The starting design was a 68-residue minibinder of two helices, modelled against the helices of the insect protein apolipophorin-3.

Target sequence: MAAKYVFVVAACSALAQAGIVRRDASTPLQDLEKHAAEFQKTFSEQLNAFTNSKDTKEFNTALKEGSDSVLQQLNALASSLQKALNDANGKAKEALEQTRTNLERTAEELRRAHPDVERQAGALRDRLQTAVQATVQETQKLAKTVGANLEETNKKLAPQIKSAYDDFVKQAQEVQKKLHEAASKQ

Starting binder: SKKRLAILQFIFKLNLLFNMFVIKSLIEIIEKASDEDKEILSKVLKDFNEESKKINKKLLKEIEKEMQ

Modelled complex:
């Protein structure tokens, strides 16, 4: 019981620490940090509800479908990074190459554990946490490699960044709203 | 069922956490990159966001099935 909760809390704490370090700017990044803190709390509560259930089939299903979703996004990100690598130069190319390699390694480890979910639910949970944490850590290394200063003034790219963030927030809010509606009708 | 909705909520929150960290990191890289690399990296951000939309649309369909 406590060991399972510590695993999830450790992953959530790493995410919260990254957000705290960058809270001094009013940017699309700051808005993402606010949403991360809110959802991070709710995520821990849901995982606790699953780990306290006597019905292990529900827990294994959540782990399998959650790992499938992470794998789908890791594969899509790796594909997009490969396209960008064809055109990228200098430090950005080096950072993208290292990130792509680490993400593909993480995805392969998660694929190998996936077929054994019902027999190895604890191992799959540990690999999923490792994959998420590795993705977060590698993404933060990219930020350090290019620098942490957010004072870049290229207005040509700022509207595209804001648009992508607004789309992401709208998507997330729509799913959250629909989940609340579905839960109310139960 | 309540169990299925709990699973869908877990999947949504896991995807949200992953997406937020990827987007945050790409934005930080883009803001500091050369003008040429900014354009390339902005395409990565757009492509990733489009993939997230596909996943969220699938979740919406599954949630609607549970409302019936």
């Amino acid at each position: 019981m406590a060991a399972k909760y510590v695993f999830v809390v450790a992953a959530c704490s790493a995410l919260a620490q990254a957000g705290i370090v960058r809270r001094d700017a009013s940017t699309p990044l700051q808005d993402l940090e606010k949403h991360a803190a809110e959802f991070q709390k709710t995520f821990s509560e849901q995982l606790n509800a699953f780990t306290n259930s006597k019905d292990t089939k529900e827990f294994n299903t959540a782990l399998k479908e959650g790992s499938d979703s992470v794998l789908q996004q890791l594969n899509a990100l790796a594909s997009s990074l490969q396209k960008a690598l064809n055109d990228a130069n200098g430090k950005a190319k080096e950072a993208l190459e290292q990130t792509r390699t680490n993400l593909e390694r993480t995805a392969e480890e998660l694929r190998r554990a996936h077929p054994d979910v019902e027999r190895q639910a604890g191992a799959l949970r540990d690999r999923l946490q490792t994959a998420v944490q590795a993705t977060v850590q590698e993404t933060q290394k990219l930020a350090k490699t290019v620098g942490a200063n957010l004072e870049e003034t290229n207005k040509k790219l700022a509207p595209q960044i804001k648009s992508a963030y607004d789309d992401f927030v709208k998507q997330a809010q729509e799913v959250q709203k629909k989940l609340h509606e579905a839960a109310s009708k139960q | 069922s309540k169990k299925r909705l709990a699973i869908l909520q877990f999947i949504f929150k896991l995807n949200l956490l992953f997406n937020m960290f990827v987007i945050k990191s790409l934005i930080e890289i883009i803001e500091k990159a050369s003008d040429e690399d900014k354009e390339i990296l902005s395409k990565v951000l757009k492509d990733f966001n489009e993939e997230s939309k596909k996943i969220n649309k699938k979740l919406l369909k599954e949630i609607e099935k549970e409302m019936q």

The binder's first helix laid a long hydrophobic stretch, including F10, L14, L17, F18 and F21, against the target, while its K3 and R4 paired with acidic target residues. The second helix added a mix of nonpolar and polar contacts. All structures and outcomes described here were computed, and none has been tested experimentally.

## Mutant 1: I11T and F48Y

Following I11T and F48Y, the predicted complex was far less stable, so neither was kept. I11 had rested against target E65, which the smaller threonine only grazed. Y48 preserved the contact with target L77 and added hydrogen bonds to target Q73 and S80, but nearby binder residues D47 and E51 lost theirs. Either mutation could have been responsible.

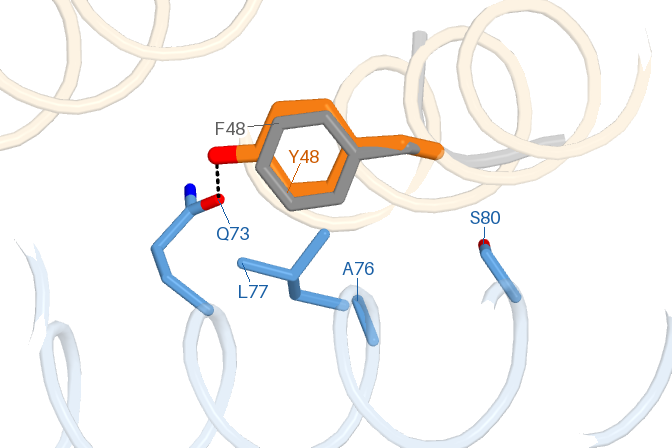
F48Y beside target Q73, A76, L77 and S80, with the old side chain gray, the new one orange and target residues blue. Only one of the repeated predictions is pictured each time, with dashes for its possible hydrogen bonds; the description keeps to bonds found in a majority of the models.

## Mutant 2: K3T and E51A

Once K3T and E51A were in the sequence, predicted affinity was much lower. K3 had formed salt bridges with target D55 and E58, and E51 a hydrogen bond with target Q72. Removing both charged side chains may have loosened those anchors, though the mutant could not be placed reliably enough to tell.

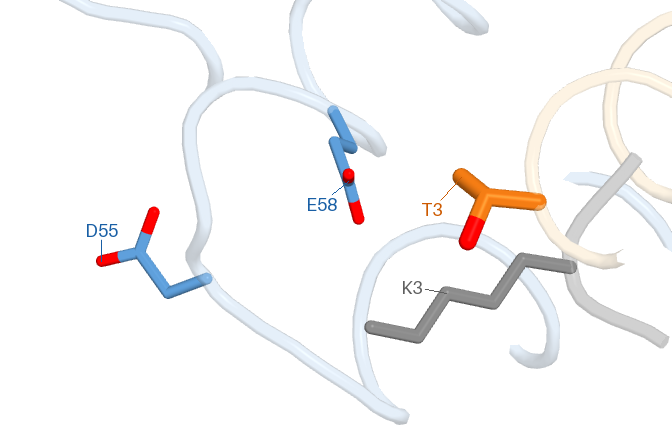
K3T with target D55 and E58.

## Mutant 3: L16I and F21H

As for L16I and F21H, modelled binding suffered badly. I16 stayed on target F168 and also reached target F39 and A172. F21 had touched target L15 and V136, whereas histidine held only V136. A smaller, more polar ring plausibly suited those greasy neighbours less well.

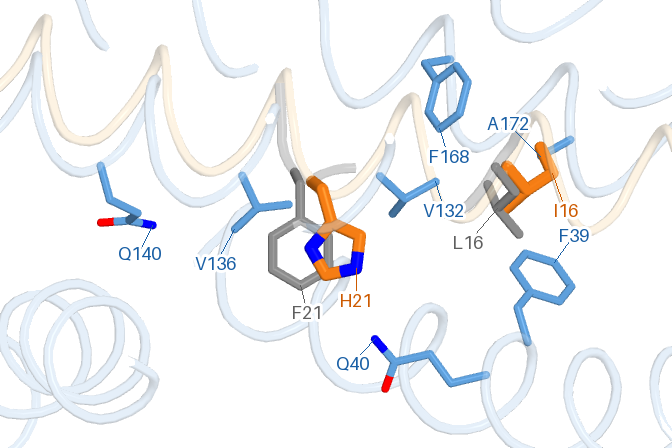
F21H and L16I among target F39, V136, F168 and A172.

## Mutant 4: L14F and M67E

L14F and M67E, when placed in the starting design, shifted predicted binding sharply for the worse and left the binder's position uncertain. L14 had nestled among target F43, G66, V70 and L128, where a rigid ring may have been too bulky. M67 had lain along target K178, E181, A182 and K185, a surface of mixed charge where glutamate's effect was hard to judge.

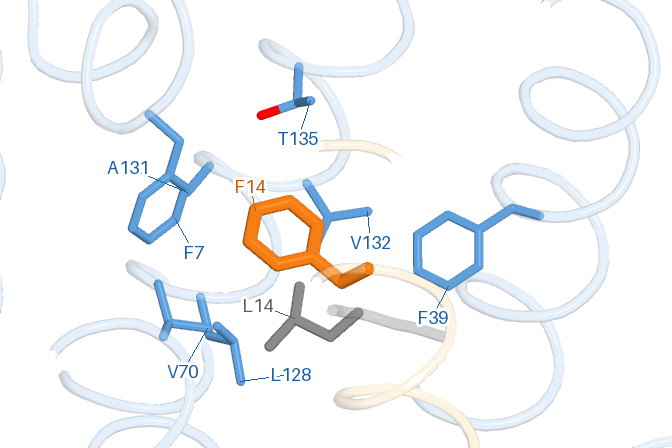
L14F with target F7, F39, V70, L128 and T135.

## Mutant 5: S25A and F48Y

With S25A and F48Y, the binder's predicted affinity rose, making this the best design so far. S25 had sat against target T139, while alanine only brushed it and target L32. Y48 again kept target L77, reached A76 and hydrogen-bonded to Q73 and S80, a patch suited to a ring with a polar tip.

The whole binder shifted, bringing its F21 against target A36 and F39. Since F48Y was also in mutant 1, the different outcome pointed to harm from I11T, help from S25A, or both.

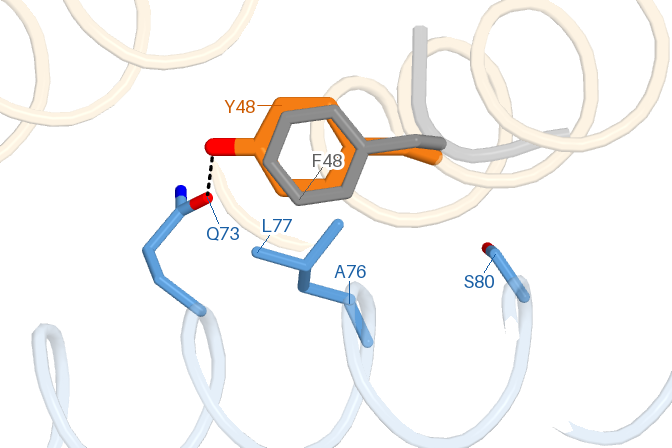
F48Y with target Q73, A76, L77 and S80.

## Mutant 6: L14V and K53R

With L14V and K53R, the modelled binder appeared to bind less tightly than mutant 5. Valine still touched target F43, and arginine reproduced lysine's salt bridge to target D167. These local contacts did not explain the drop, although elsewhere binder L45 slipped off target I161 and binder N49 lost a hydrogen bond to target A164.

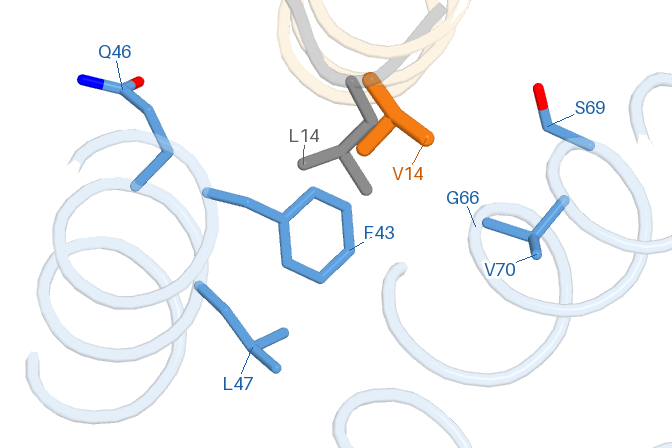
L14V near target F43, L47, G66 and V70.

## Mutant 7: I23M and N49I

Following I23M and N49I, the computed complex was far less stable, with no dependable arrangement of the chains. I23 had leaned on target F168, and N49 had hydrogen-bonded to the backbone of target A164. An isoleucine side chain cannot make that bond, and flexible methionine may have fitted less snugly, but the two effects could not be separated.

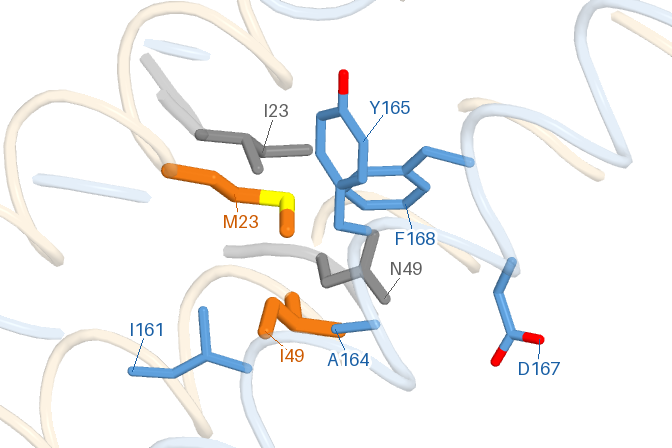
N49I and I23M beside target A164, Y165, D167 and F168.

## Mutant 8: L17M and I40V

Once L17M and I40V were in place, expected affinity was about unchanged, and neither was carried forward. M17 retained leucine's contacts with target F39, T42 and F43, trading F7 for Q46. V40 kept target D87 and A88 and added A84. Both conservative swaps seemed to do much the same job as the originals.

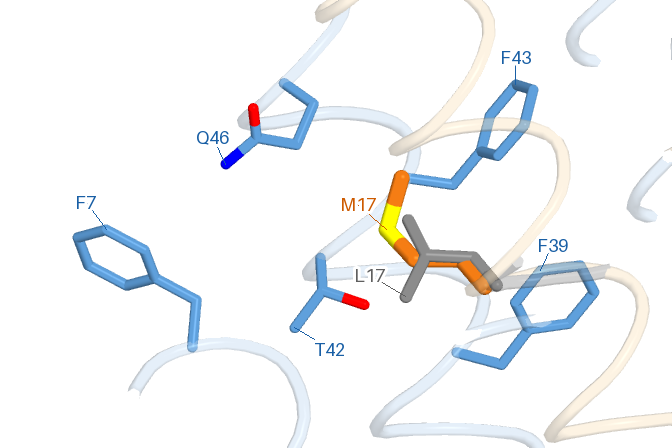
L17M among target F7, F39, T42, F43 and Q46.

## Mutant 9: R4H and L17S

In the case of R4H and L17S, predicted binding was essentially unaffected, so mutant 5 stayed on. Histidine gave up the salt bridge to target E65, and serine kept only target F39 from leucine's largely aromatic surroundings. This suggested that neither that salt bridge nor a large side chain at binder position 17 was essential.

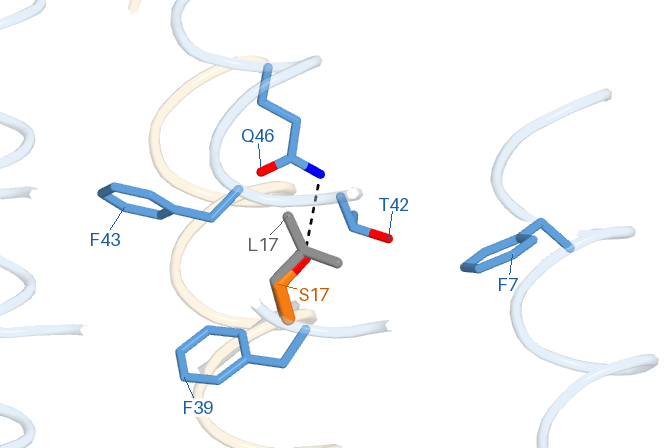
L17S with target F7, F39, T42, F43 and Q46.

## Mutant 10: E31M and L45K

E31M and L45K, when placed in the best design so far, left computed binding about where it was and were not kept. M31 exchanged a salt bridge with target R23 for contacts with target K156 and Q160 and a backbone hydrogen bond to T153. Lysine at 45 let go of the nonpolar target residues I161 and A164. Gains and losses may have cancelled.

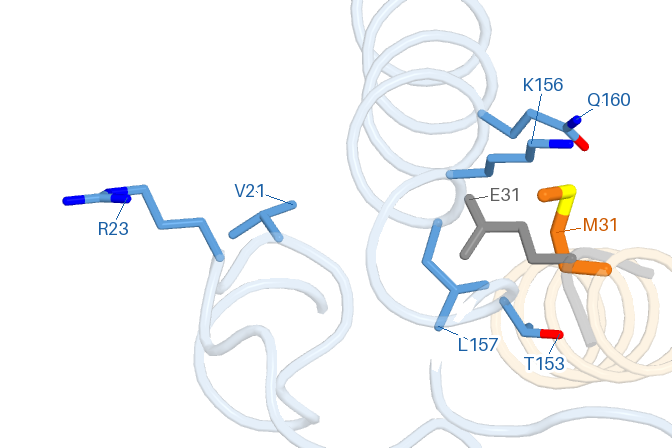
E31M near target R23, T153, K156, L157 and Q160.

## Mutant 11: R4Y and N56Q

With R4Y and N56Q, predicted affinity fell steeply. Y4 lost the salt bridge to target E65 and found no lasting partner, while the longer Q56 lost asparagine's hydrogen bond to target Q171. Mutant 9 had tolerated losing the same salt bridge, so N56Q or the tyrosine itself seemed the likelier cause.

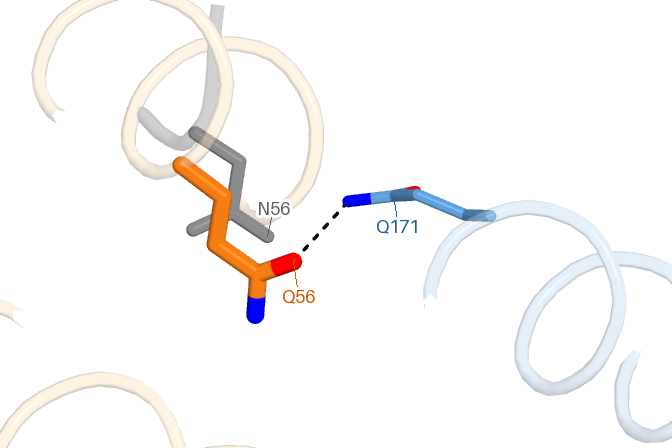
N56Q beside target Q171.

## Mutant 12: L17I and F21I

With L17I and F21I, the modelled binder appeared to hold the target far less tightly. F21 had filled a pocket lined by target L32, H35, A36, F39, V136 and T139, of which isoleucine reached only F39 and V136. I17 kept just target F39, but serine had done likewise without evident cost, so suspicion fell on the missing ring at 21.

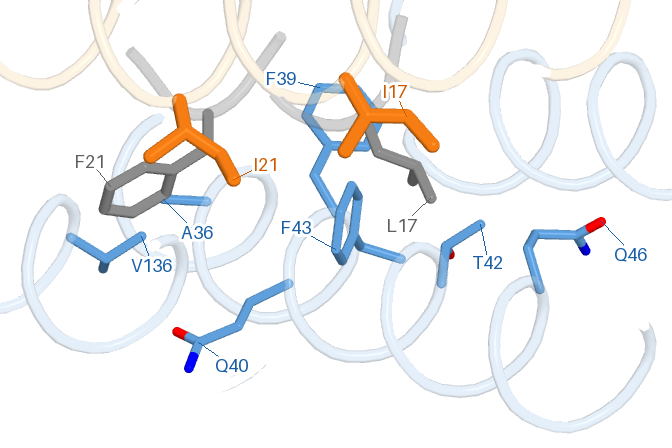
F21I and L17I with target A36, F39, F43 and V136.

## Mutant 13: F21V and I63Y

Following F21V and I63Y, the predicted complex was much less stable. Valine made no sustained contact with the target, and the binder moved. Y63 preserved isoleucine's contacts with target K178 and L179 and added A182, so the loss of F21 from its pocket was again the more plausible explanation.

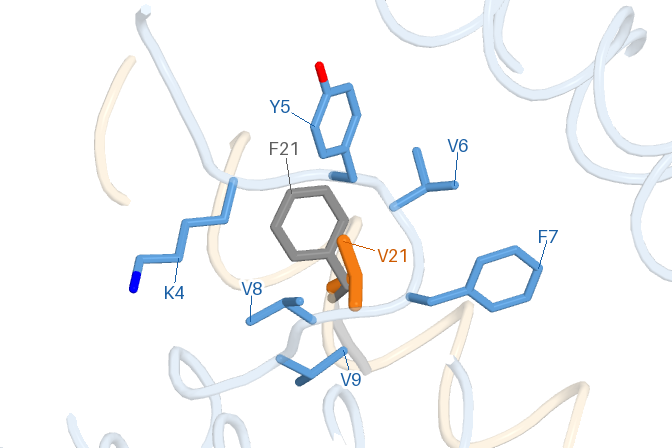
F21V, with the old binder laid onto the new pose, near target K4 through V9.

## Mutant 14: F21Y and I27E

Once F21Y and I27E were in the sequence, predicted affinity was higher, and this replaced mutant 5 as the best design so far. Tyrosine kept all of phenylalanine's pocket contacts and added a hydrogen bond to target T139. E27 still touched target I161, while gaining a salt bridge to target R23 and a hydrogen bond to target Y165. Each mutation added polar partners without giving up packing, and either could have driven the gain.

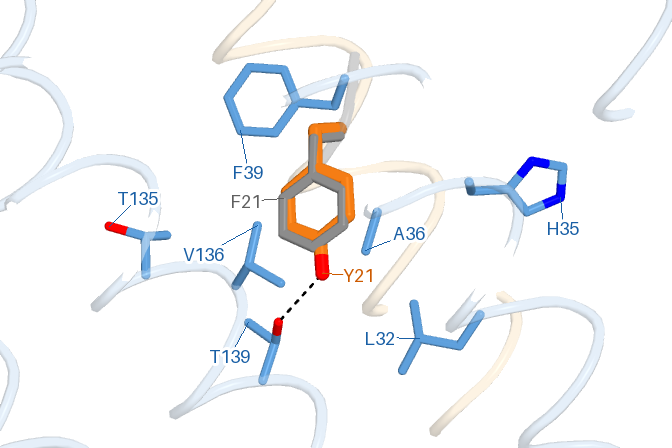
F21Y among target L32, H35, A36, F39, V136 and T139.

## Mutant 15: K32M and N49R

As for K32M and N49R, modelled binding improved over mutant 14, and both were carried forward. K32 had touched only target P28. Methionine extended that to target L29, A143 and G147, and its backbone hydrogen-bonded to that of target A148. R49 stayed against target A164 but lost asparagine's hydrogen bond to target D167. An uncharged chain settling into a nonpolar patch was the more visible explanation, though K32M was never tried alone.

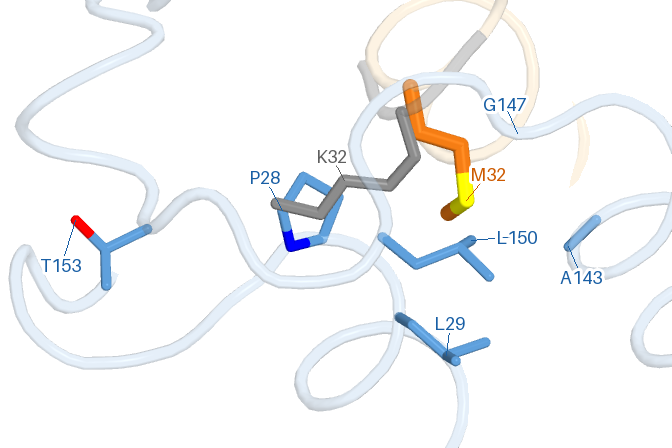
K32M with target P28, L29, A143 and G147.

## Mutant 16: I7S and E28S

I7S and E28S, added to the best design so far, left predicted binding roughly where it was and were not retained. I7 had pressed against target E58, T61 and A62, a surface serine merely skimmed. S28 kept target L32, lost P28 and removed a negative charge close to target D31. Relief of that repulsion may have offset the lost packing.

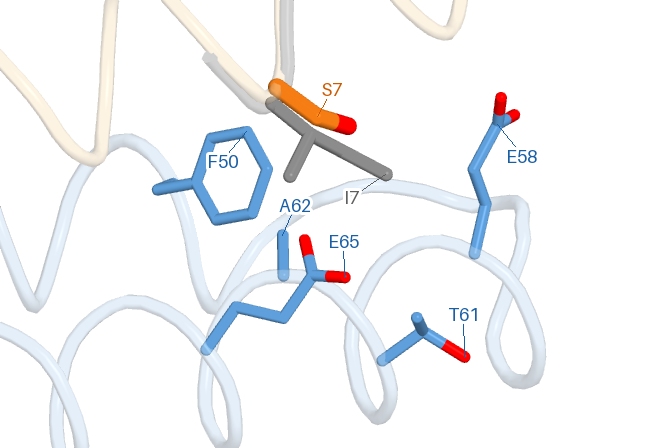
I7S near target F50, E58, T61 and A62.

## Mutant 17: L14A and A25V

With L14A and A25V, computed affinity fell far below that of mutant 15. Alanine scarcely reached target F43, which leucine had rested against. V25 kept target T139 and added L32. Lost hydrophobic contact at 14, crowding at 25, or both could have caused the fall.

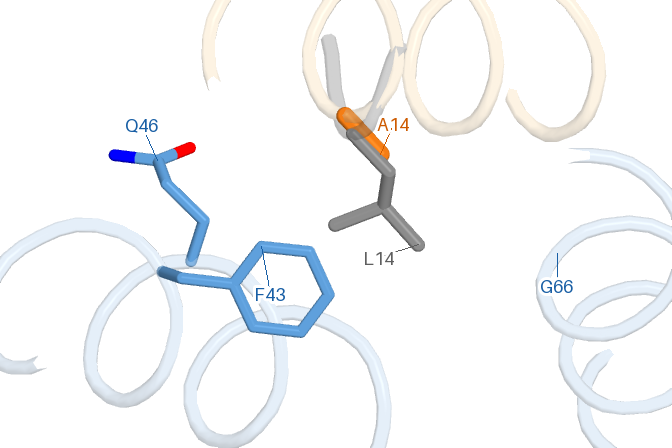
L14A with target F43, Q46 and G66.

## The final design

Mutant 15 was the best overall and was predicted to bind far better than the start, with a confidently modelled interface. It carried S25A, F48Y, F21Y, I27E, K32M and N49R.

Final binder: SKKRLAILQFIFKLNLLFNMYVIKALEEIIEMASDEDKEILSKVLKDYREESKKINKKLLKEIEKEMQ

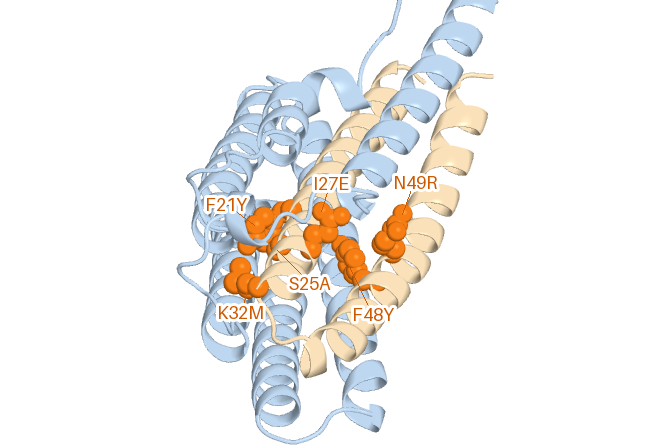
The whole final complex, with the target pale blue, the binder pale orange and side chains that differ from the start as orange spheres.

## What this target wants

Because mutations came in pairs, each preference is an inference. Most consistently, the predictions favored a large aromatic ring at binder position 21, in the pocket around target F39 and V136, where tyrosine also hydrogen-bonded to T139. They favored leucine at 14 against target F43, small alanine at 25, and methionine at 32 beside target P28 and L29. Around this core, they favored side chains that combined packing with hydrogen bonding: glutamate at 27 near target Y165 and tyrosine at 48 near target Q73.

Binder positions 7, 17 and 28 appeared more forgiving. The predictions argued for caution over replacing the binder's polar K3, E51 and N56, and most strongly against resizing L14 or putting histidine or a branched aliphatic side chain at position 21.